# Minibinder variants against the BRCT domain of Borrelia recurrentis DNA ligase

The target is the BRCT domain of DNA ligase from Borrelia recurrentis.

Target sequence: IDSSFLFGKKFCITGSFDEYSRHVLIDKITKKGAIFHSAVSRYLDFLLVGKSPGLKLKKANNLGIKILSLFDIKNLVNLDD

Starting binder sequence: MSKKKLSKAEKERRRILRRRIRRLNREQNRLVKKHGGDIDKVFPEYMRLNSISFKAFIEIEKIEQ

A model of the two together, with the target as the first chain:
Amino acid sequence: IDSSFLFGKKFCITGSFDEYSRHVLIDKITKKGAIFHSAVSRYLDFLLVGKSPGLKLKKANNLGIKILSLFDIKNLVNLDD
Amino acid sequence: MSKKKLSKAEKERRRILRRRIRRLNREQNRLVKKHGGDIDKVFPEYMRLNSISFKAFIEIEKIEQ
């Protein structure tokens, strides 16, 4: 079963994660068909947020962008296959 | 991709979920404002509310698929 939610979705990432570096997470999520964007814009489908997310979280919230934690992603897809 | 005509029950469920999302988003905004706009001070509760909202969003997408 693939991760149909992630396929074609544009995402950005911010903050830190205990389990993975940012680059590893970007790699895993893009392997599921998502498209990485380095900045938050109105075209973003979601922002993946870790600890100390800074200004990107505020910008995403102001633009109405969906905010996801790593826990939310793991409930949708298997990142460790 | 495919157009789907929703049943009355599906339309009602979607309405309930959309209202839940709006209420949770307002609660998140109120929480952040109450602490001076500092999301970091309220990050655990902010993300708890966010996860509930996101589950509702996913259910809506499944209804509409």

Every structure and every effect on binding described here comes from a computed prediction of the interface, and none is measured.

## Helix 1 and the first half of helix 2

The first candidate is I39E+Y46T, and its predicted binding is weaker than that of the starting design, which serves as the running best. In binder helix 2, a hydrophobic side chain becomes an acid and an aromatic ring becomes a small polar group. Neither design has a reliable pose on the target, so the loss of nonpolar surface is only a possible cause.

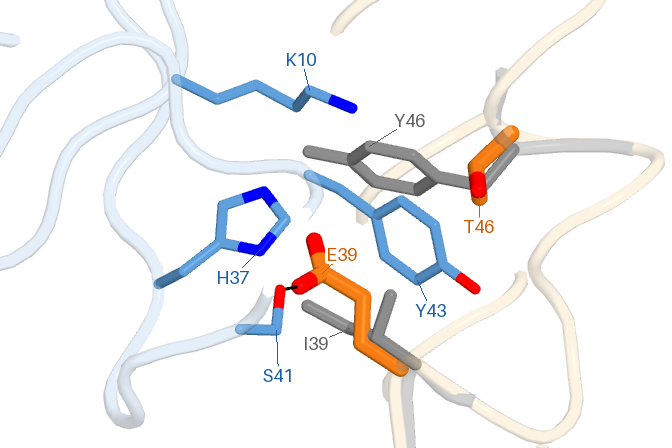
I39E+Y46T near target Lys10, His37, Ser41 and Tyr43, with the old binder laid onto the new pose, old side chains in gray, new ones in orange and target residues in blue. These views use one predicted model apiece and draw its polar contacts as dashes; some don't hold up in repeat predictions, and the text doesn't count them.

Taken alone, N50E is predicted to make the binder hold the target less tightly than the running best. It swaps a neutral amide in helix 2 for a longer, charged side chain that cannot donate a hydrogen bond. The pose stays uncertain, so no contact explains the result.

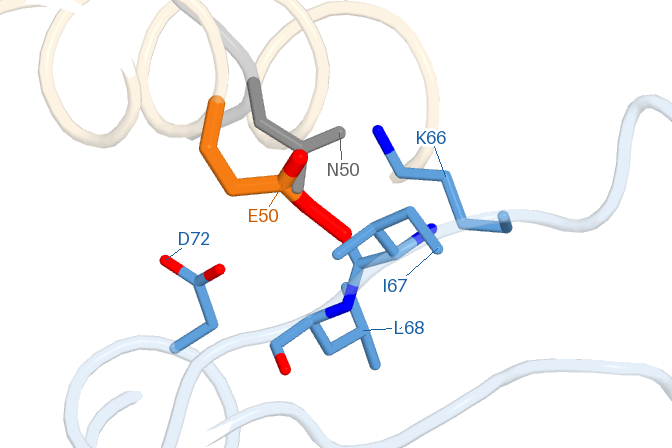
N50E with target Lys66, Ile67, Leu68 and Asp72.

The computed effect of F43A+S51D on binding is negative. Helix 2 loses a phenyl ring and gains a negative charge. Either could be costly, but there are no dependable contacts to tell them apart.

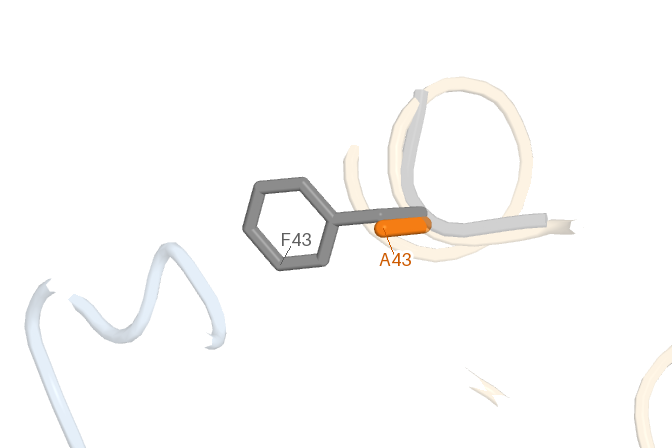
F43A, with the old binder laid onto the new pose and no target residue near enough to draw.

N29Y, when placed in the running best, shifts predicted binding unfavorably. The mutation adds a large aromatic side chain to binder helix 1, and the binder still finds no definite position on the target.

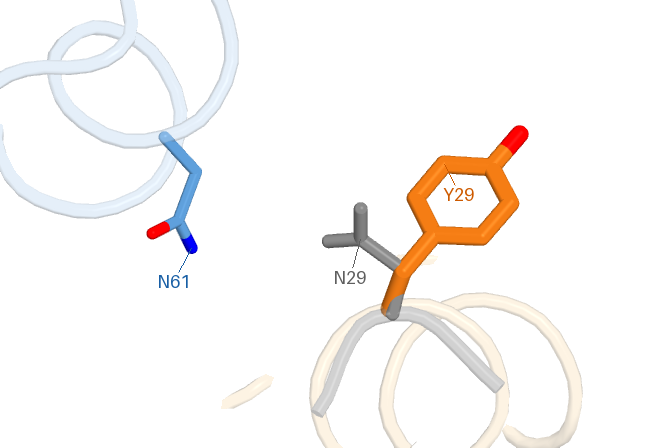
N29Y with target Asn61.

The binder bearing F43W underperforms the running best in the prediction. Tryptophan keeps this helix 2 position aromatic but is bulkier. Shape may therefore matter here, although the modelled complex is too uncertain to show it.

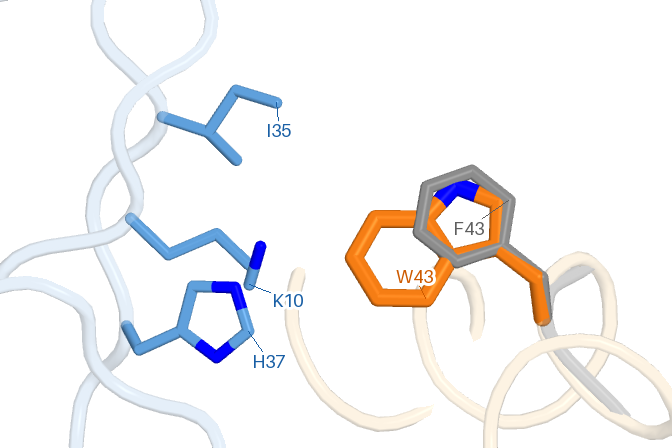
F43W near target Lys10, Ile35 and His37, with the old binder laid onto the new pose.

Next comes Y46V+N50A, whose modelled binding is weaker than that of the running best. Both mutations shorten helix 2 side chains and remove hydrogen-bonding groups, and valine is also a relatively poor helix former. With the pose unresolved, the cause remains open.

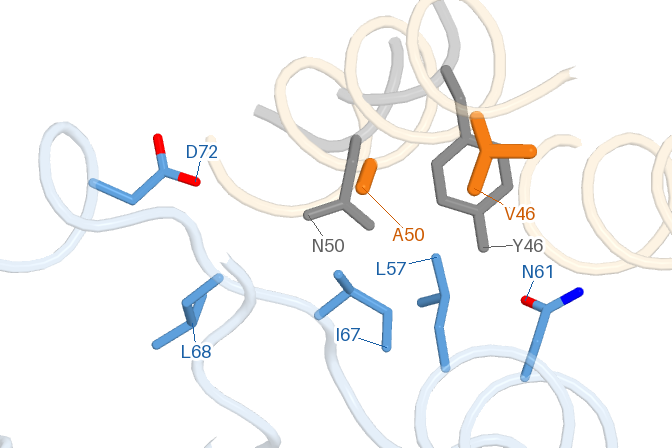
Y46V+N50A with target Leu57, Asn61, Ile67, Leu68 and Asp72.

On its own, D40A is expected to loosen binding. It removes a carboxylate near the start of helix 2, again without trustworthy contacts to interpret. The starting design remains the running best.

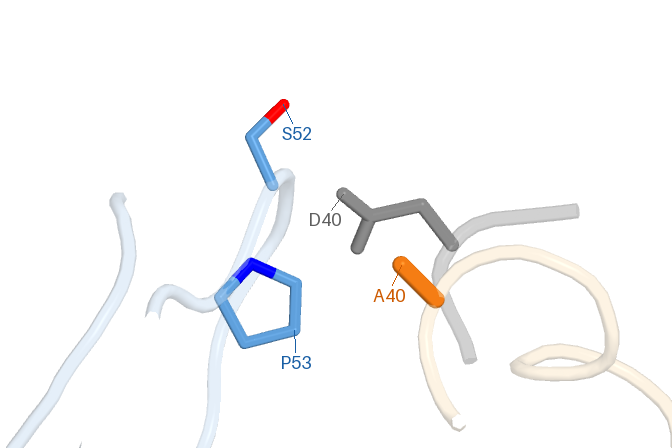
D40A with target Ser52 and Pro53.

## The end of helix 2 and the target's N-terminus

The predicted effect of E61W+K62R on binding is strongly positive, and this candidate becomes the running best. The binder now has a well-defined pose. Its Trp61 lies against target Asp2, Ser4 and Phe5, while its Arg62 rests on target Asp2 and forms a salt bridge with it.

The chemistry plausibly suits this site: a glutamate that could repel the target's Asp2 gives way to a broad ring that can cover Phe5, and arginine offers the acid a flat, positively charged partner. Because the mutations arrive together, neither can take the credit alone.

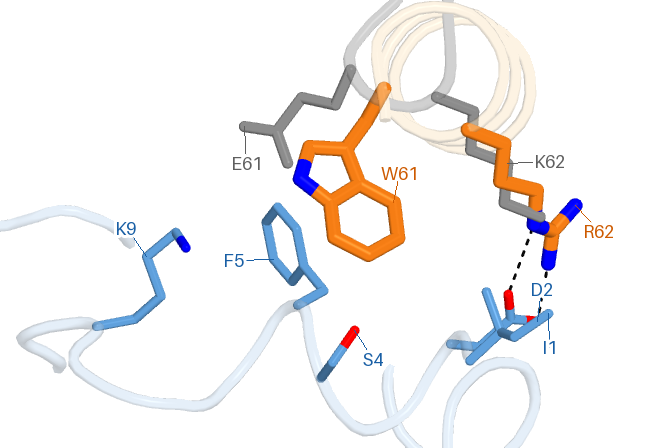
E61W+K62R with target Ile1, Asp2, Ser4, Phe5 and Lys9.

F57Y, when placed in the running best, leaves predicted binding about where it was. Either ring at binder position 57 sits against target Phe5 and Lys66, and the added hydroxyl picks up no new partner. The ring appears to be what matters, and the binder keeps Phe57.

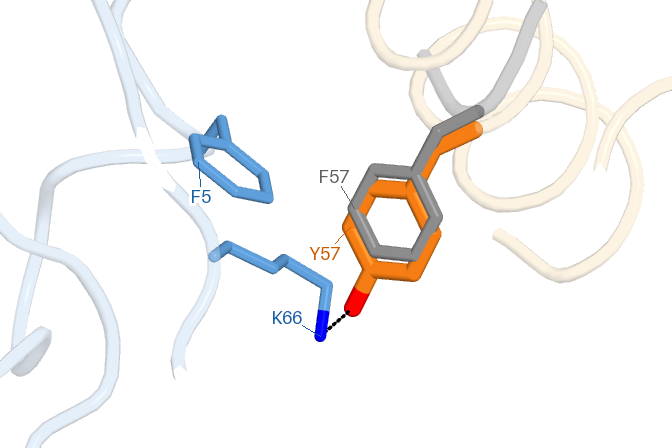
F57Y with target Phe5 and Lys66.

## The target's Ile67 strand and Pro53 loop

The binder bearing N50W+S51R is predicted to fall far short of the running best. Before the change, binder Asn50 touches target Ile67 and hydrogen-bonds to its backbone, while binder Ser51 hydrogen-bonds to target Asp72. Afterward there is no reliable pose. Arginine could in principle pair with the aspartate, but two large side chains probably do not fit where short polar ones sit close to the target.

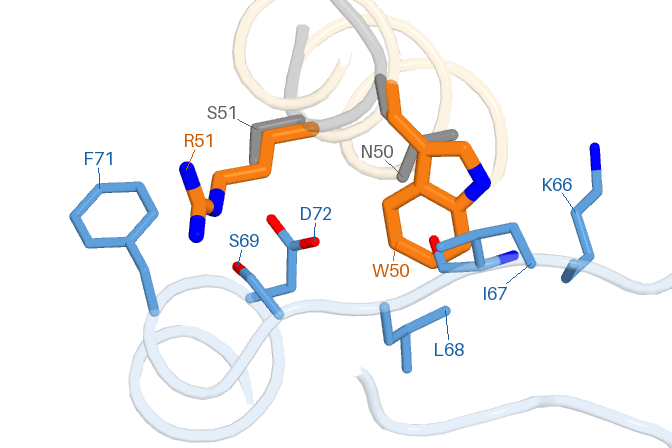
N50W+S51R laid onto the earlier design's pose, with target Lys66, Ile67, Leu68, Ser69, Phe71 and Asp72.

For D40E+F43R, computed binding is far weaker than that of the running best. Binder Phe43 normally occupies a nonpolar patch made of target Val49, Pro53 and Leu57, and binder Asp40 only grazes target Pro53 and Gly54. The candidate loses its defined placement. Putting a charge into the nonpolar patch is a likely cause, though the pair does not isolate it.

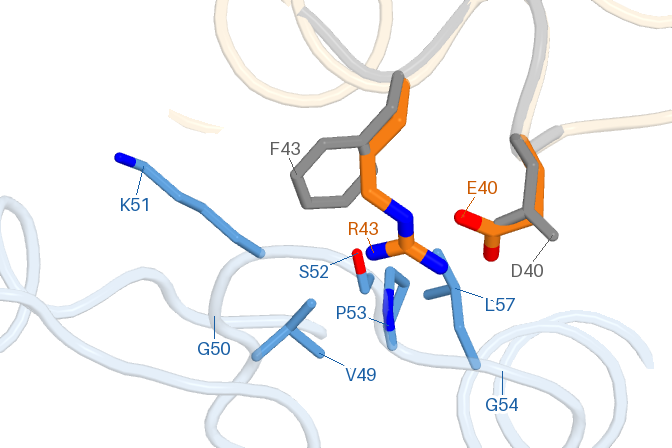
D40E+F43R laid onto the earlier design's pose, with target Val49, Leu57 and the stretch from Gly50 to Gly54.

Taken as a whole, N25R+D40E is predicted to bind more tightly than the running best, and both mutations are carried forward. In binder helix 1, Asn25 has no consistent partner, whereas Arg25 hydrogen-bonds to target Asn61, including its backbone. Binder Glu40, one methylene longer than aspartate, now lies against target Pro53 and hydrogen-bonds to the backbone of Gly54.

Extra reach may help at either position, but their contributions cannot be separated. Since D40E appears in this candidate too, F43R becomes the likelier source of the preceding loss.

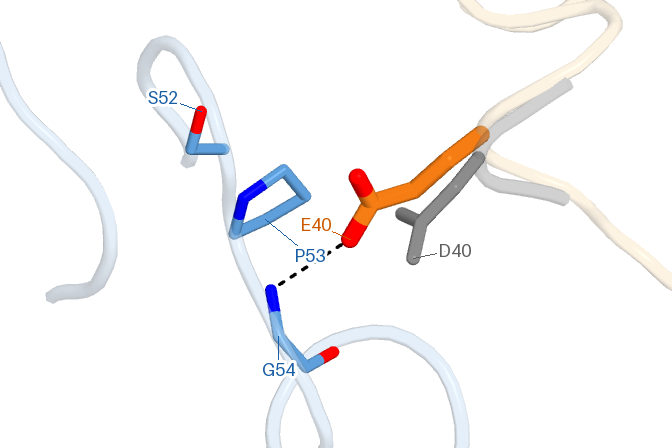
D40E with target Ser52, Pro53 and Gly54.

The modelled effect of Y46W on binding is positive, and the mutation joins the running best. Binder Tyr46 touches and hydrogen-bonds to target Asn61, while Trp46 instead settles against target Leu57 and Ile67, spanning a helix and a strand. Binder Met47 and Asn50 stop packing against Ile67, although Asn50 keeps its hydrogen bond to that backbone. This single mutation suggests that covering the two aliphatic side chains with an indole is worth more than the contacts given up.

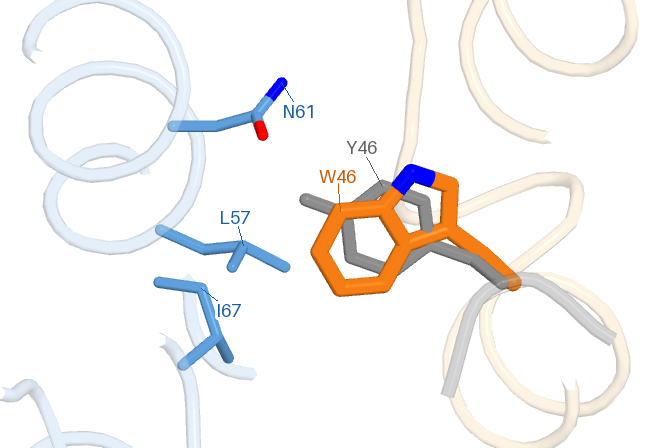
Y46W with target Leu57, Asn61 and Ile67.

## The target's Phe5 patch and the polar contacts along helix 2

F57A+I58F, when placed in the running best, shifts predicted binding sharply for the worse. Binder Ala57 cannot maintain the contacts that Phe57 makes with target Phe5 and Lys66, and binder Phe58 reaches only the partners Ile58 already has, target Phe5 and Leu76. Elsewhere, binder Met47 gains contact with target Leu68, and binder Phe43 loses contact with target Pro53. A ring at position 58 apparently does not make up for removing the one next door.

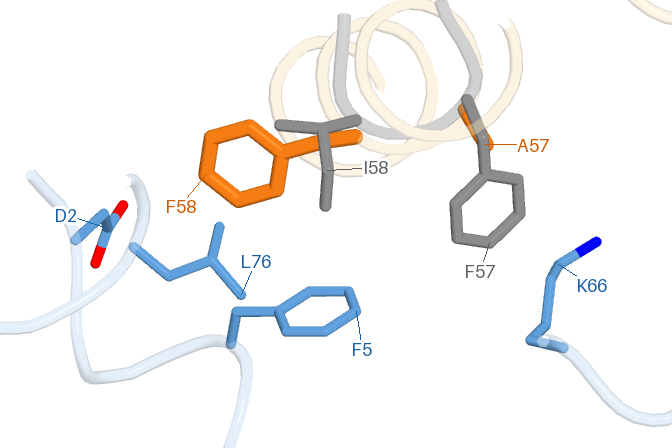
F57A+I58F with target Asp2, Phe5, Lys66 and Leu76.

The binder bearing E40I+F54W is computed to underperform the running best. Position 40 gives up target Pro53 and the hydrogen bond to Gly54, and the new isoleucine leans on target Lys58. Binder Trp54 retains target Phe5, Leu68 and Asp72 but trades Leu76 for Lys66.

The surrounding contacts also move. Target Lys58 gains a salt bridge with binder Asp38 and contact with binder Ile39, binder Phe43 reaches target Ile67, and binder Trp46 leaves target Leu57. The new interactions seem not to repay those they displace.

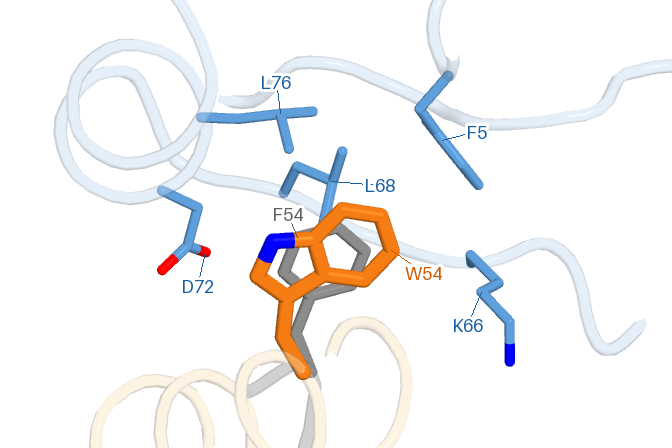
F54W with target Phe5, Lys66, Leu68, Asp72 and Leu76.

With F54Y+W61Y, predicted binding is much weaker than that of the running best. Binder Tyr54 stays on target Leu68, Asp72 and Leu76 but loses Phe5. Binder Tyr61 keeps target Phe5 but no longer covers Asp2 and Ser4. Both positions remain aromatic, so the cost may lie in a hydroxyl entering a largely nonpolar site at 54, a smaller ring at 61, or both. A new contact between binder Met47 and target Leu68 does not offset it.

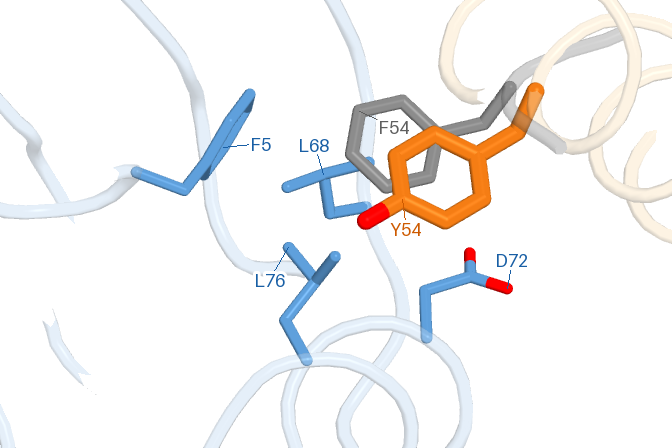
F54Y with target Phe5, Leu68, Asp72 and Leu76.

The E40R+N50L candidate is expected to bind far less tightly than the running best. Both mutations replace binder side chains that hydrogen-bond to target backbone, Glu40 at Gly54 and Asn50 at Ile67, and the pose becomes uncertain. Arginine reverses the charge and cannot stand in as an acceptor, while leucine is close to asparagine in size but has no polar group. Losing these anchors is a reasonable explanation.

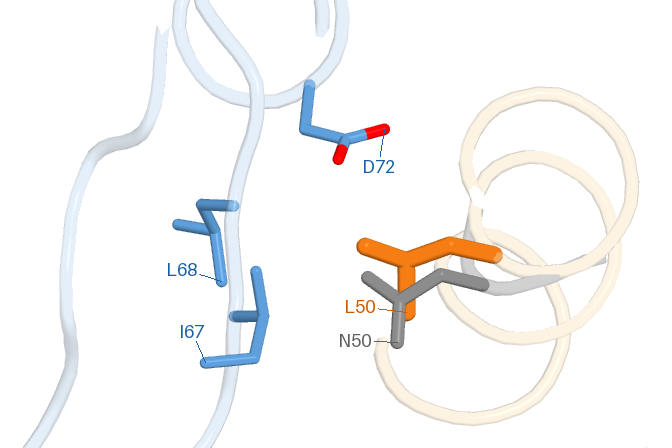
N50L laid onto the earlier design's pose, with target Ile67, Leu68 and Asp72.

The computed effect of N50Y+I58A on binding is strongly negative. A bulky ring replaces the binder amide that bonds to the backbone of target Ile67, and alanine removes most of the side chain that meets target Phe5 and Leu76. The binder no longer docks in a dependable way, and either mutation could be responsible.

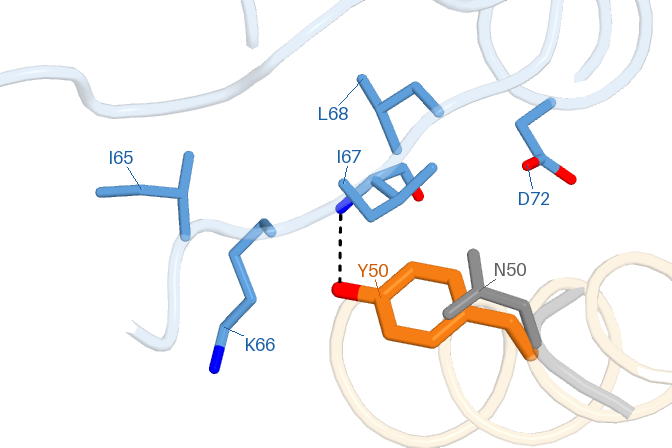
N50Y with target Ile65, Lys66, Ile67, Leu68 and Asp72.

S51N+F54Y, when placed in the running best, shifts modelled binding very unfavorably. Binder Ser51 and Phe54 both meet target Asp72, the first through a hydrogen bond and the second while also covering target Phe5, Leu68 and Leu76. The candidate has no settled pose. Even modest additions of bulk and polarity may be too much for this closely fitted spot.

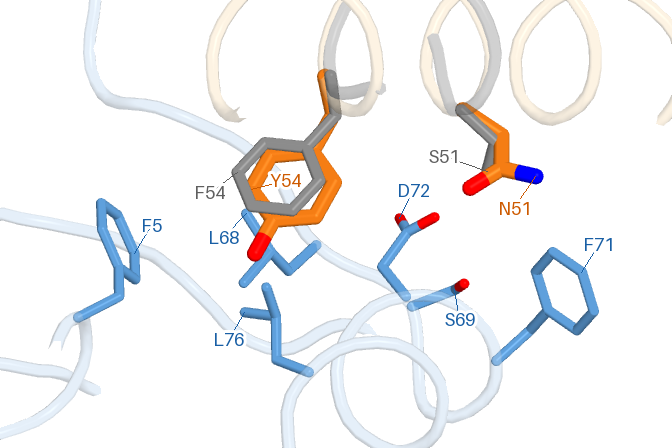
S51N+F54Y laid onto the earlier design's pose, with target Phe5, Leu68, Ser69, Phe71, Asp72 and Leu76.

## The interface as a whole

The best design of the series carries N25R+D40E+Y46W+E61W+K62R. Its modelled interface is well defined, and its predicted binding is far better than that of the starting design.

Final binder sequence: MSKKKLSKAEKERRRILRRRIRRLRREQNRLVKKHGGDIEKVFPEWMRLNSISFKAFIEIWRIEQ

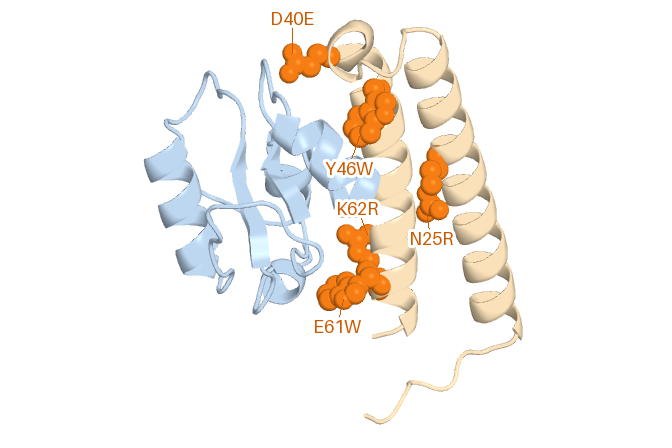
The whole final complex, with the target in pale blue, the binder in pale orange and the side chains that differ from the start as orange spheres.

The predictions favor a binder whose helix 2 joins two nonpolar patches on the target. At the first, binder Phe54, Phe57, Ile58 and Trp61 gather around target Phe5 and extend to Lys66, Leu68 and Leu76, with binder Arg62 pairing with target Asp2 at the rim. The preferred set is phenylalanine at 54, phenylalanine or tyrosine at 57, a branched aliphatic side chain at 58, and a large aromatic beside a positive charge at 61 and 62.

At the second patch, binder Phe43 covers target Val49, Gly50, Pro53 and Leu57, and binder Trp46 spans target Leu57 and Ile67. Tryptophan at 46 is the only predicted gain isolated by a single mutation. Hydrophobic neighbors complete the surface, with binder Ile39 on target Leu57 and Asn61, and binder Met47 on target Val49 and Ser69.

The favored polar contacts appear to depend on side-chain length. Binder Glu40 reaches the backbone of target Gly54, while the shorter Asn50 and Ser51 bond to the backbone of target Ile67 and to Asp72, respectively. Binder Arg25 is less well supported, since it arrives together with Glu40 and is not among the final model's main contacts.

The predictions disfavor an acid at binder position 50, alanine at 40, tryptophan at 43 and tyrosine at 29, each tried alone in the starting design. Paired mutations give less direct warnings against any other replacement tried for Asn50, enlarging Ser51, shrinking or charging Phe43, putting isoleucine or arginine at 40, using tyrosine or tryptophan at 54, and trimming the side chains that surround target Phe5.